Designing an antibody Fv against an archaeal VapC ribonuclease

The site considered here on the archaeal ribonuclease VapC poses a problem of mixed chemistry. Leucine-rich helices lie beside a loop in which an aspartate sits between two arginines, so an antibody must cover a nonpolar surface while accommodating charges of both signs. Every structure and binding outcome described here is a computational prediction, not a measurement.

Target sequence: MLIETDVLVAHLKDKDWLKNVADRLLLRVANGDFGEVLVSREVIHEIYYVLSRAGLSKREILNRVGALTQIPNLKWIPTTVDIDLLALALMDQYGLTSIFDAYNAATCLLYDRDRKIISTDSVYDRVVGLARIDPRSLV

Starting Fv: VH: QVQLQESGAGLVKPSETLSLTCGVAGGIIFADEFSWIRQPPGKGLEWIGEIFYEIIKHYNPSLKSRVTISVDTSKSQFSLKLSSVTAADTAVYYCARAGTEKKRANQLDYWGQGTLVTVSS VL: DIQMTQSPSILSASVGDRVTITCRASQSIRKHLAWYQQKPGKAPTLVIYDASKLQSGVPSRFSGTESGTEFTLTISSLQPDDFATYYCQQYYSRTYTFGQGTKLEIK

The predicted pose of the binder on its target:
Amino acid sequence: MLIETDVLVAHLKDKDWLKNVADRLLLRVANGDFGEVLVSREVIHEIYYVLSRAGLSKREILNRVGALTQIPNLKWIPTTVDIDLLALALMDQYGLTSIFDAYNAATCLLYDRDRKIISTDSVYDRVVGLARIDPRSLV
Amino acid sequence: QVQLQESGAGLVKPSETLSLTCGVAGGIIFADEFSWIRQPPGKGLEWIGEIFYEIIKHYNPSLKSRVTISVDTSKSQFSLKLSSVTAADTAVYYCARAGTEKKRANQLDYWGQGTLVTVSS
Amino acid sequence: DIQMTQSPSILSASVGDRVTITCRASQSIRKHLAWYQQKPGKAPTLVIYDASKLQSGVPSRFSGTESGTEFTLTISSLQPDDFATYYCQQYYSRTYTFGQGTKLEIK
């Protein structure tokens, strides 16, 4: 399974409507309940943007991202040209307006053997071949 | 049901380019995953390469420098080109498609009938 | 590359026999293995996918199992239509590889 940005941001913020679910889910990930769970490396760009707009300093963002990367069983997938091309093609084919959503979908399709994405965002339901799993069902 | 049909020249001269087309009855959708496979006479199966989402291409490393696979959705076709052929490239060539409704990796649900390509002077 | 080694290369059996064909991967491929049946002069047909799942339209006498890196195709009661060559294929890596084949012959 791949965790997309909104779940991670919910964990990293001080307040978020999904925070309790995200915290509990990442605890289960750390415990190995799901084996390896994938994360697109591109999510760091979106995390920086969201936390910066929330008023966090660059040092605070670094510390929180650094802690995120230490969670056991998270596998960070580097961006390749294949991911770039597929993300752009998904945006064109399925009308995705967020490039970050497209990168999460593309990374999942290329690297997750089950092609399952953990998100509350129904935009991923547009992508043929991708299965969306609500994080609330995993806690 | 999806039917696949290989077409192209059955005889190719050494050093030239082998060129095959696979017609896809029922049409091609964006999420389709296609492969080319070959079988030398009396021997086993060898995967040549795949194309999926019309643009993502992966090739057998032993053939990668000589192989091009492409899709033409408007013609419901996908193609194989294999350059600089030798007698070792004589084989039955199959096109194949993975199940498009499955959300899993490439297992080849549908195969064409195969076409023999002979590389000879 | 992930190498797939099939055994035996040739298997002689009679109608009604229970037969097993083995495929061993050179590394972990999890469940990403398919079995194909090929009759002379015909294209291969998918029998088993994801190591153990029966393809639609395939008789229930066919089954697949896995143990570590070893995969087994079983035919519980051999029928005349089952004499063919069988190939395994891994699709764990994007460099897909086939086993060398097992020819199942009438005894």
């Amino acid at each position: 399974m791949l965790i997309e940005t909104d779940v991670l941001v919910a964990h990293l913020k001080d307040k978020d409507w999904l925070k309790n679910v995200a915290d509990r889910l990442l605890l289960r990930v750390a415990n190995g309940d799901f084996g390896e769970v994938l994360v697109s490396r591109e999510v760091i760009h979106e995390i920086y943007y969201v936390l910066s707009r929330a008023g966090l300093s660059k040092r605070e963002i670094l510390n929180r991202v650094g802690a995120l990367t230490q969670i056991p069983n998270l596998k960070w997938i580097p961006t390749t040209v294949d991911i770039d091309l597929l993300a752009l093609a998904l945006m064109d084919q399925y009308g995705l307006t967020s490039i970050f959503d497209a990168y999460n979908a593309a990374t999942c399709l290329l690297y997750d053997r089950d092609r399952k994405i953990i998100s509350t965002d129904s935009v991923y339901d547009r992508v043929v071949g991708l299965a969306r799993i609500d994080p609330r069902s995993l806690v | 049901q999806v039917q696949l049909q290989e077409s192209g020249a059955g005889l190719v001269k050494p050093s030239e380019t082998l060129s095959l087309t696979c017609g896809v009855a029922g049409g091609i959708i964006f999420a389709d995953e296609f492969s080319w496979i070959r079988q030398p006479p009396g021997k086993g199966l060898e995967w040549i390469g795949e194309i999926f989402y019309e643009i993502i291409k992966h090739y057998n490393p032993s053939l990668k420098s000589r192989v091009t696979i492409s899709v033409d959705t408007s013609k419901s076709q996908f193609s194989l080109k294999l350059s600089s052929v030798t007698a070792a490239d004589t084989a039955v060539y199959y096109c194949a498609r993975a199940g498009t409704e499955k959300k899993r990796a490439n297992q080849l649900d549908y195969w064409g009938q195969g076409t023999l390509v002979t590389v000879s002077s | 590359d992930i190498q797939m080694t099939q055994s035996p290369s040739i298997l002689s059996a009679s109608v009604g026999d229970r037969v097993t064909i083995t495929c061993r991967a050179s590394q972990s491929i999890r469940k990403h293995l398919a079995w194909y049946q090929q009759k002379p002069g015909k294209a291969p047909t998918l029998v088993i996918y994801d190591a153990s799942k029966l393809q639609s339209g395939v008789p229930s006498r066919f089954s697949g199992t896995e143990s570590g890196t070893e995969f087994t195709l079983t035919i519980s009661s051999l029928q005349p239509d089952d004499f063919a060559t069988y190939y395994c294929q891994q699709y764990y890596s994007r460099t897909y590889t086939f086993g060398q084949g097992t020819k199942l012959e009438i005894k």

Residues are numbered sequentially along each chain. At the outset, heavy-chain CDR-H1 and CDR-H2 cover the target's helices, while light-chain CDR-L1 and CDR-L3 approach its charged loop, R113 to R115. Each design is made from, and compared with, the best so far, called the working design.

1. Light-chain H32->E, in CDR-L1, is predicted to impair binding and is not kept. The histidine rests against target R113, whereas the glutamate design cannot be placed reliably on the target. An acid might seem to suit arginine, but it gives up a flat ring and may be repelled by target D114.

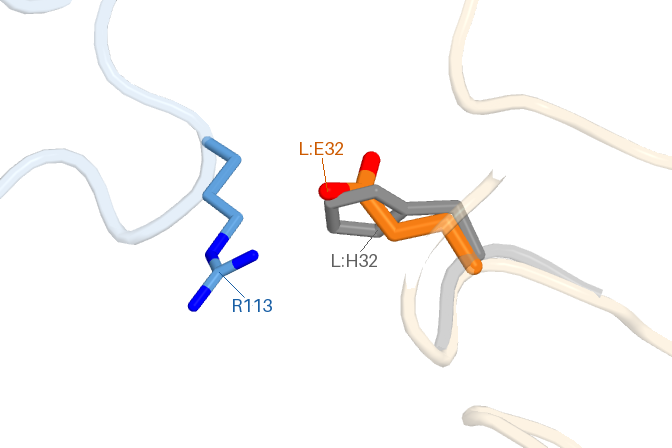
Light-chain H32->E, overlaid on the earlier pose, with the old side chain gray, the new one orange and target R113 blue. Here and below, any dashes link polar atoms that lie close in one sampled model; the text goes by what most predictions agree on, which may be fewer bonds.

2. With heavy-chain Y53->I, in CDR-H2, predicted binding is weaker, so tyrosine stays. It lies against target L86, L90 and L109 and hydrogen-bonds to the backbone of target V128. Isoleucine is shorter and has no hydroxyl, which may explain why no dependable pose emerges.

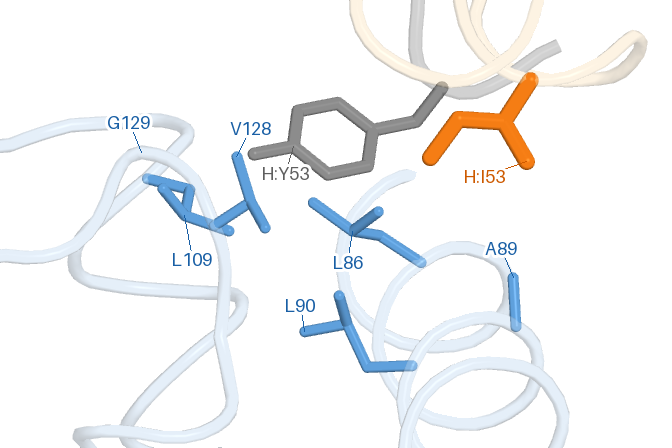
Heavy-chain Y53->I, overlaid on the earlier pose, among target L86, A89, L90, L109, V128 and G129.

3. Light-chain H32->Y is predicted to be advantageous and enters the working design. Tyrosine preserves the contact with target R113, and neighbouring light-chain K31 gains a salt bridge to target D114. The larger ring plausibly offers the arginine a better surface to lie on.

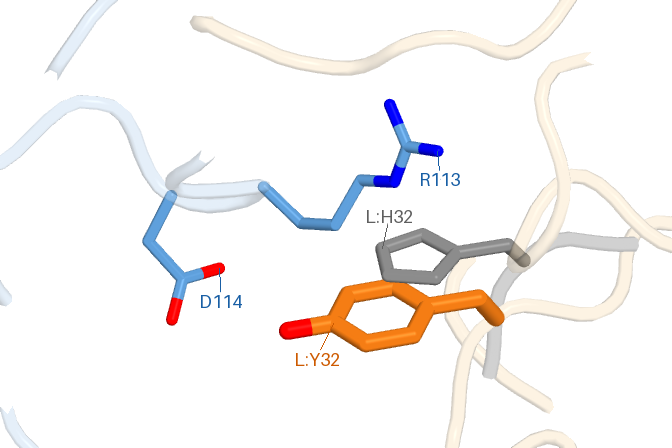
Light-chain H32->Y beside target R113 and D114.

4. Together, heavy-chain I55->L in CDR-H2 and light-chain R94->N in CDR-L3 are predicted to be severely damaging, and both are discarded. Beforehand, the isoleucine touches target L85 and the arginine sits near the like charge of target R115; afterwards, the binding pose is uncertain. The loss cannot be assigned to either change alone.

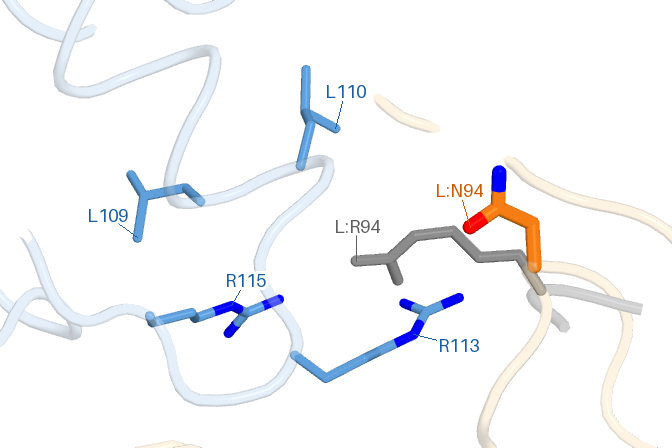
Light-chain R94->N, overlaid on the earlier pose, with target L109, L110, R113 and R115.

5. Heavy-chain A105->G, in CDR-H3, weakens predicted binding and is dropped. The alanine has no consistent target contact, yet the glycine design lacks a reliable pose. Contacts do not explain this, although glycine may make the loop too flexible.

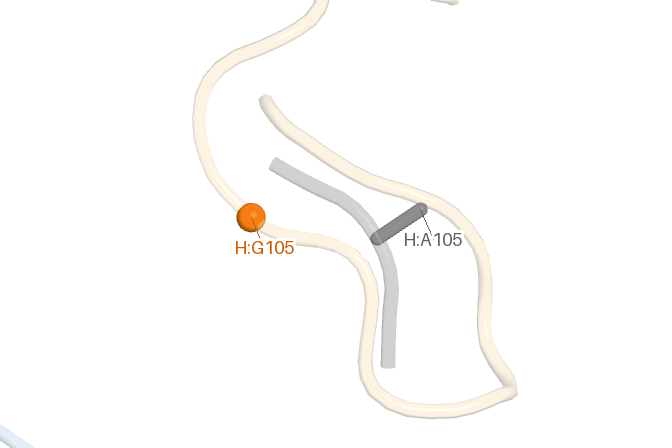
Heavy-chain A105->G, with no target residue close enough to draw.

6. Light-chain Y92->S, in CDR-L3, is predicted to be tolerated, without gain. A backbone hydrogen bond to target R113 gives way to a glancing contact, suggesting that neither the bond nor the ring is essential. The working design retains tyrosine.

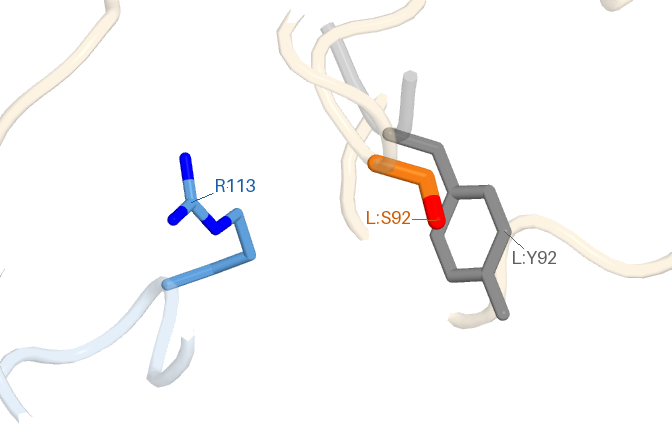
Light-chain Y92->S beside target R113.

7. Light-chain R94->Y is predicted to be damaging, and arginine remains. The change removes a positive charge near target R115 and adds a hydrogen bond to the backbone of target L110, while light-chain Y91 gains a backbone hydrogen bond to target R113. These apparently favorable contacts leave the outcome unexplained.

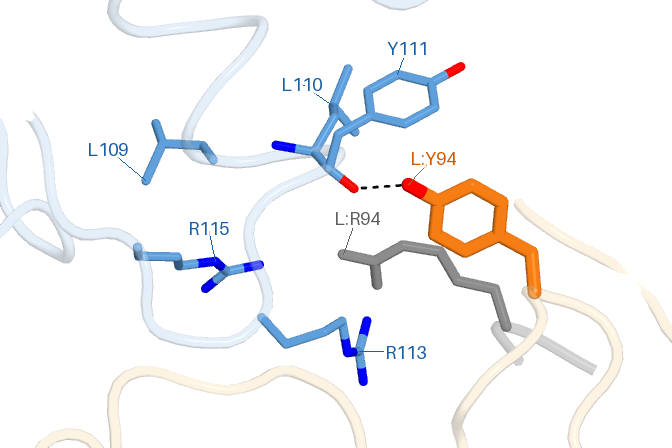
Light-chain R94->Y with target L109, L110, Y111, R113 and R115.

8. After heavy-chain F30->D, in CDR-H1, predicted binding is far weaker, and the change is rejected. Phenylalanine nestles against target A89, L90, Q93 and Y94; with aspartate, no convincing pose is found. A small, charged side chain probably cannot cover this helical patch and would be costly to bury.

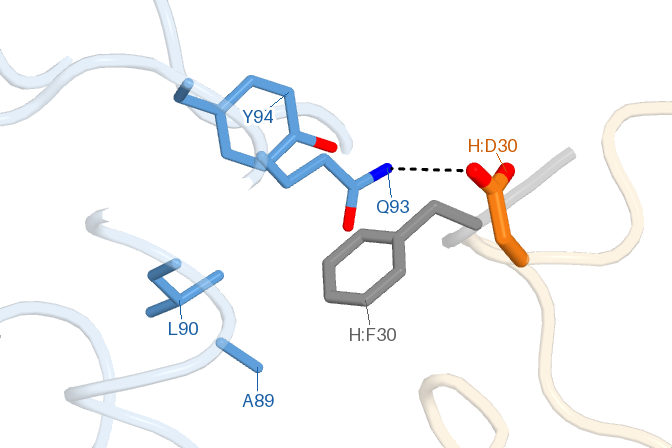
Heavy-chain F30->D with target A89, L90, Q93 and Y94.

9. Heavy-chain I29->R, also in CDR-H1, is predicted to improve binding and is carried forward. Neither residue makes a lasting contact with the target. Light-chain Y91 gains a backbone hydrogen bond to target R113, but the contacts offer no direct explanation, and the effect may be indirect.

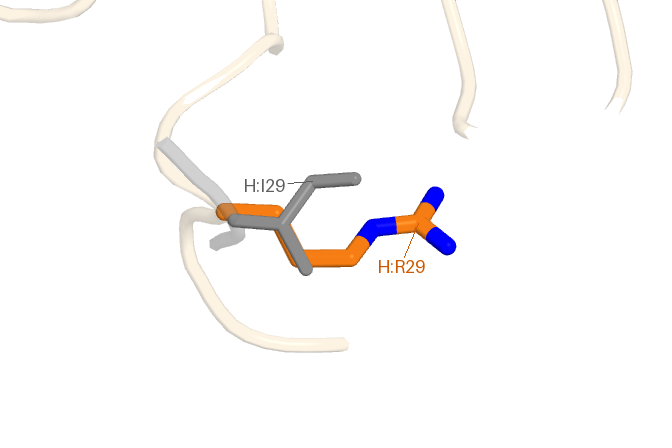
Heavy-chain I29->R, with no target residue within drawing range.

10. Heavy-chain R104->V, in CDR-H3, leaves predicted binding about the same and is not adopted. Arginine only grazes target G129, and valine only grazes target D114. Such different side chains are probably interchangeable because the position is peripheral.

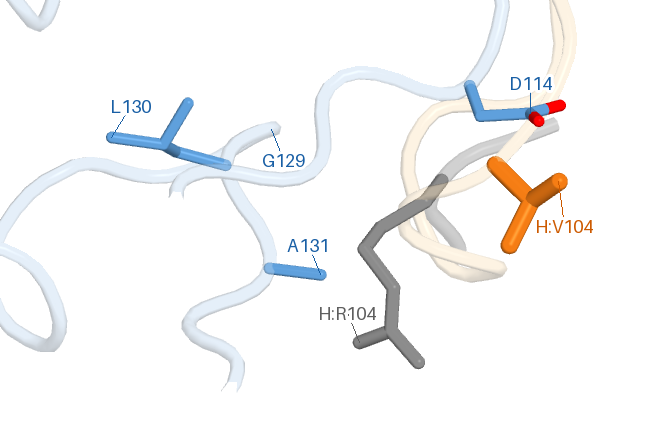
Heavy-chain R104->V with target D114, G129, L130 and A131.

11. Heavy-chain I55->V is predicted to be neutral. Contact shifts from target L85 to target A89, a helical turn away, so the smaller branched side chain seems to trade one nonpolar contact for another. The working design is unchanged.

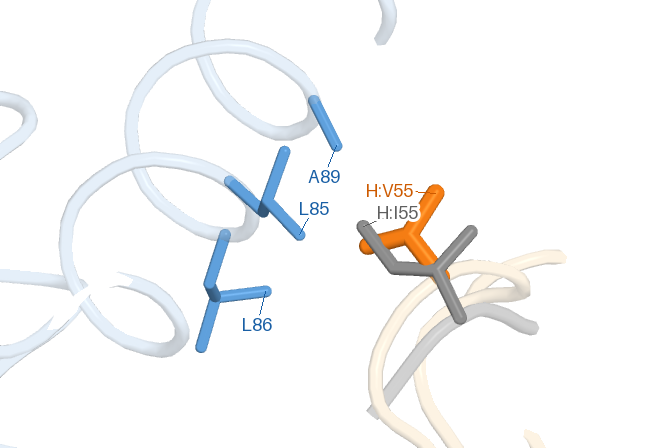
Heavy-chain I55->V with target L85, L86 and A89.

12. With light-chain Y96->L, in CDR-L3, predicted binding is essentially unaltered, and tyrosine is retained. Its hydrogen bond to target R113 disappears, and leucine finds no steady partner. That bond apparently contributes little, perhaps because water can replace it.

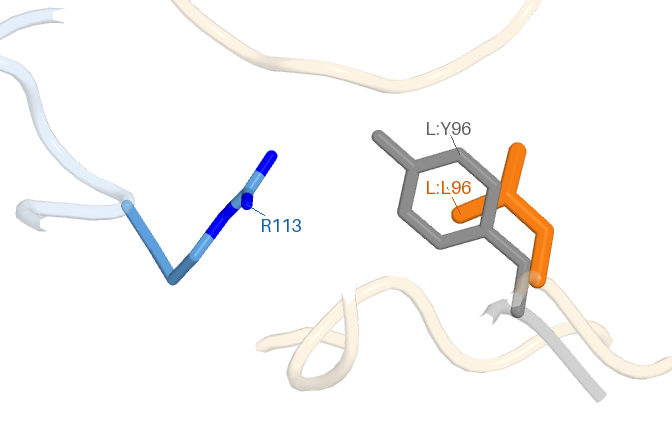
Light-chain Y96->L beside target R113.

13. Heavy-chain H58->F, in CDR-H2, makes predicted binding stronger and joins the working design. Histidine merely brushes target D82 and L110, whereas phenylalanine sits against L110. Heavy-chain F52 also gains contacts with target L86, L109 and R115. A wholly nonpolar ring likely suits this leucine surface and helps seat the loop.

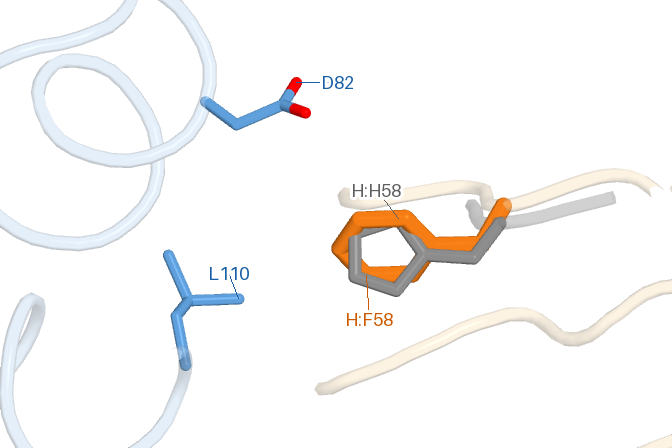
Heavy-chain H58->F with target D82 and L110.

14. The pairing of heavy-chain I55->V with light-chain Y32->F is predicted to be advantageous, and both are kept. Valine meets target L86 and A89, where isoleucine meets L85 and A89. Phenylalanine stays against target R113 but gives up tyrosine's contact and hydrogen bond with target D114. That aspartate gains a salt bridge from light-chain R30 and is no longer near the like charge of light-chain D50, while light-chain R94 loses its packing against target L110. Better charge pairing may explain the gain. Valine alone is neutral in design 11, but the background differs, so neither change can take sole credit.

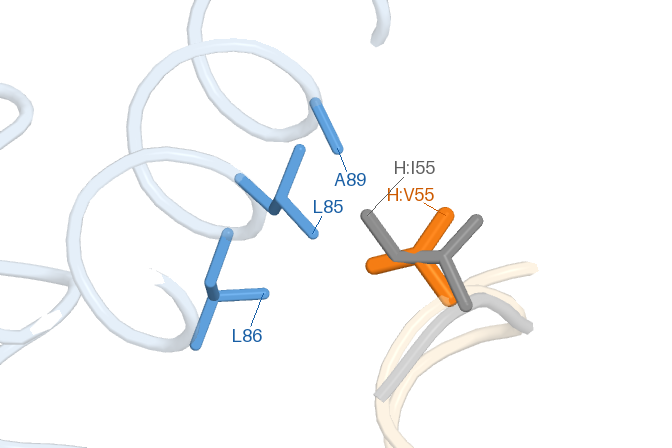
Heavy-chain I55->V beside target L85, L86 and A89.

15. Heavy-chain E101->H, in CDR-H3, is predicted to be tolerated but no better, and is not taken up. Neither side chain engages the target consistently, which fits the outcome. Light-chain Y92 gains a backbone hydrogen bond to target R113 without evident benefit.

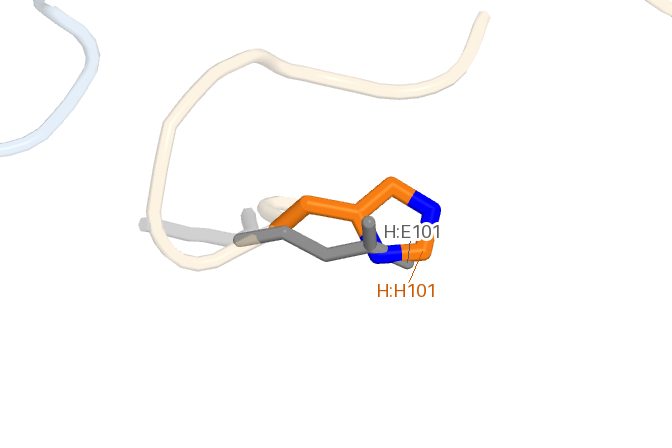
Heavy-chain E101->H, with no target residue near enough to show.

The best overall is design 14, which differs from the start by heavy-chain I29->R, I55->V and H58->F and light-chain H32->F. Its predicted binding is far stronger than that of the starting Fv, and its interface is modelled with confidence.

Final Fv: VH: QVQLQESGAGLVKPSETLSLTCGVAGGIRFADEFSWIRQPPGKGLEWIGEIFYEVIKFYNPSLKSRVTISVDTSKSQFSLKLSSVTAADTAVYYCARAGTEKKRANQLDYWGQGTLVTVSS VL: DIQMTQSPSILSASVGDRVTITCRASQSIRKFLAWYQQKPGKAPTLVIYDASKLQSGVPSRFSGTESGTEFTLTISSLQPDDFATYYCQQYYSRTYTFGQGTKLEIK

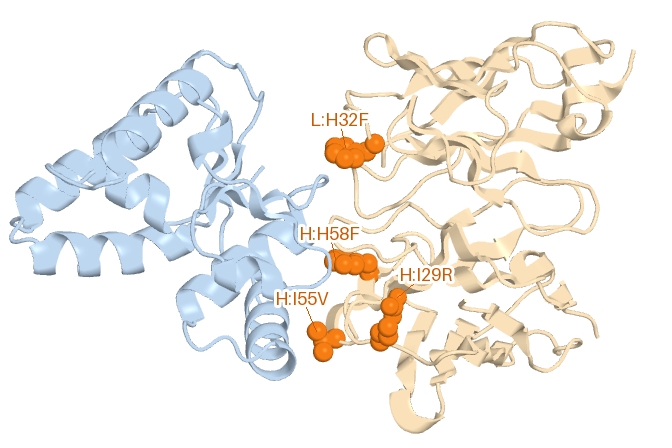
The whole final complex, with the target pale blue, the binder pale orange and side chains that differ from the start as orange spheres.

Against the target's helices, the predictions favor an aromatic, largely nonpolar heavy-chain surface. Heavy-chain F30 covers target A89, L90, Q93 and Y94, heavy-chain F52 and F58 share target L110, and heavy-chain Y53 combines leucine contacts with a hydrogen bond to the backbone of target V128. Valine or isoleucine at heavy-chain 55, beside I56, completes the patch. Arginine is preferred to isoleucine at heavy-chain 29, despite making no steady contact.

At the charged loop, the predictions favor tyrosine or phenylalanine at light-chain 32, against target R113. The final model also pairs light-chain R30 and K31 with target D114, and heavy-chain E33 with target R115, although these positions are untested. Light-chain 92 and 96 and heavy-chain 101 and 104 accept the changes tried. The predictions argue against acids at heavy-chain 30 or light-chain 32, isoleucine at heavy-chain 53, glycine at heavy-chain 105, and replacing light-chain R94 merely because it lies near other positive charges.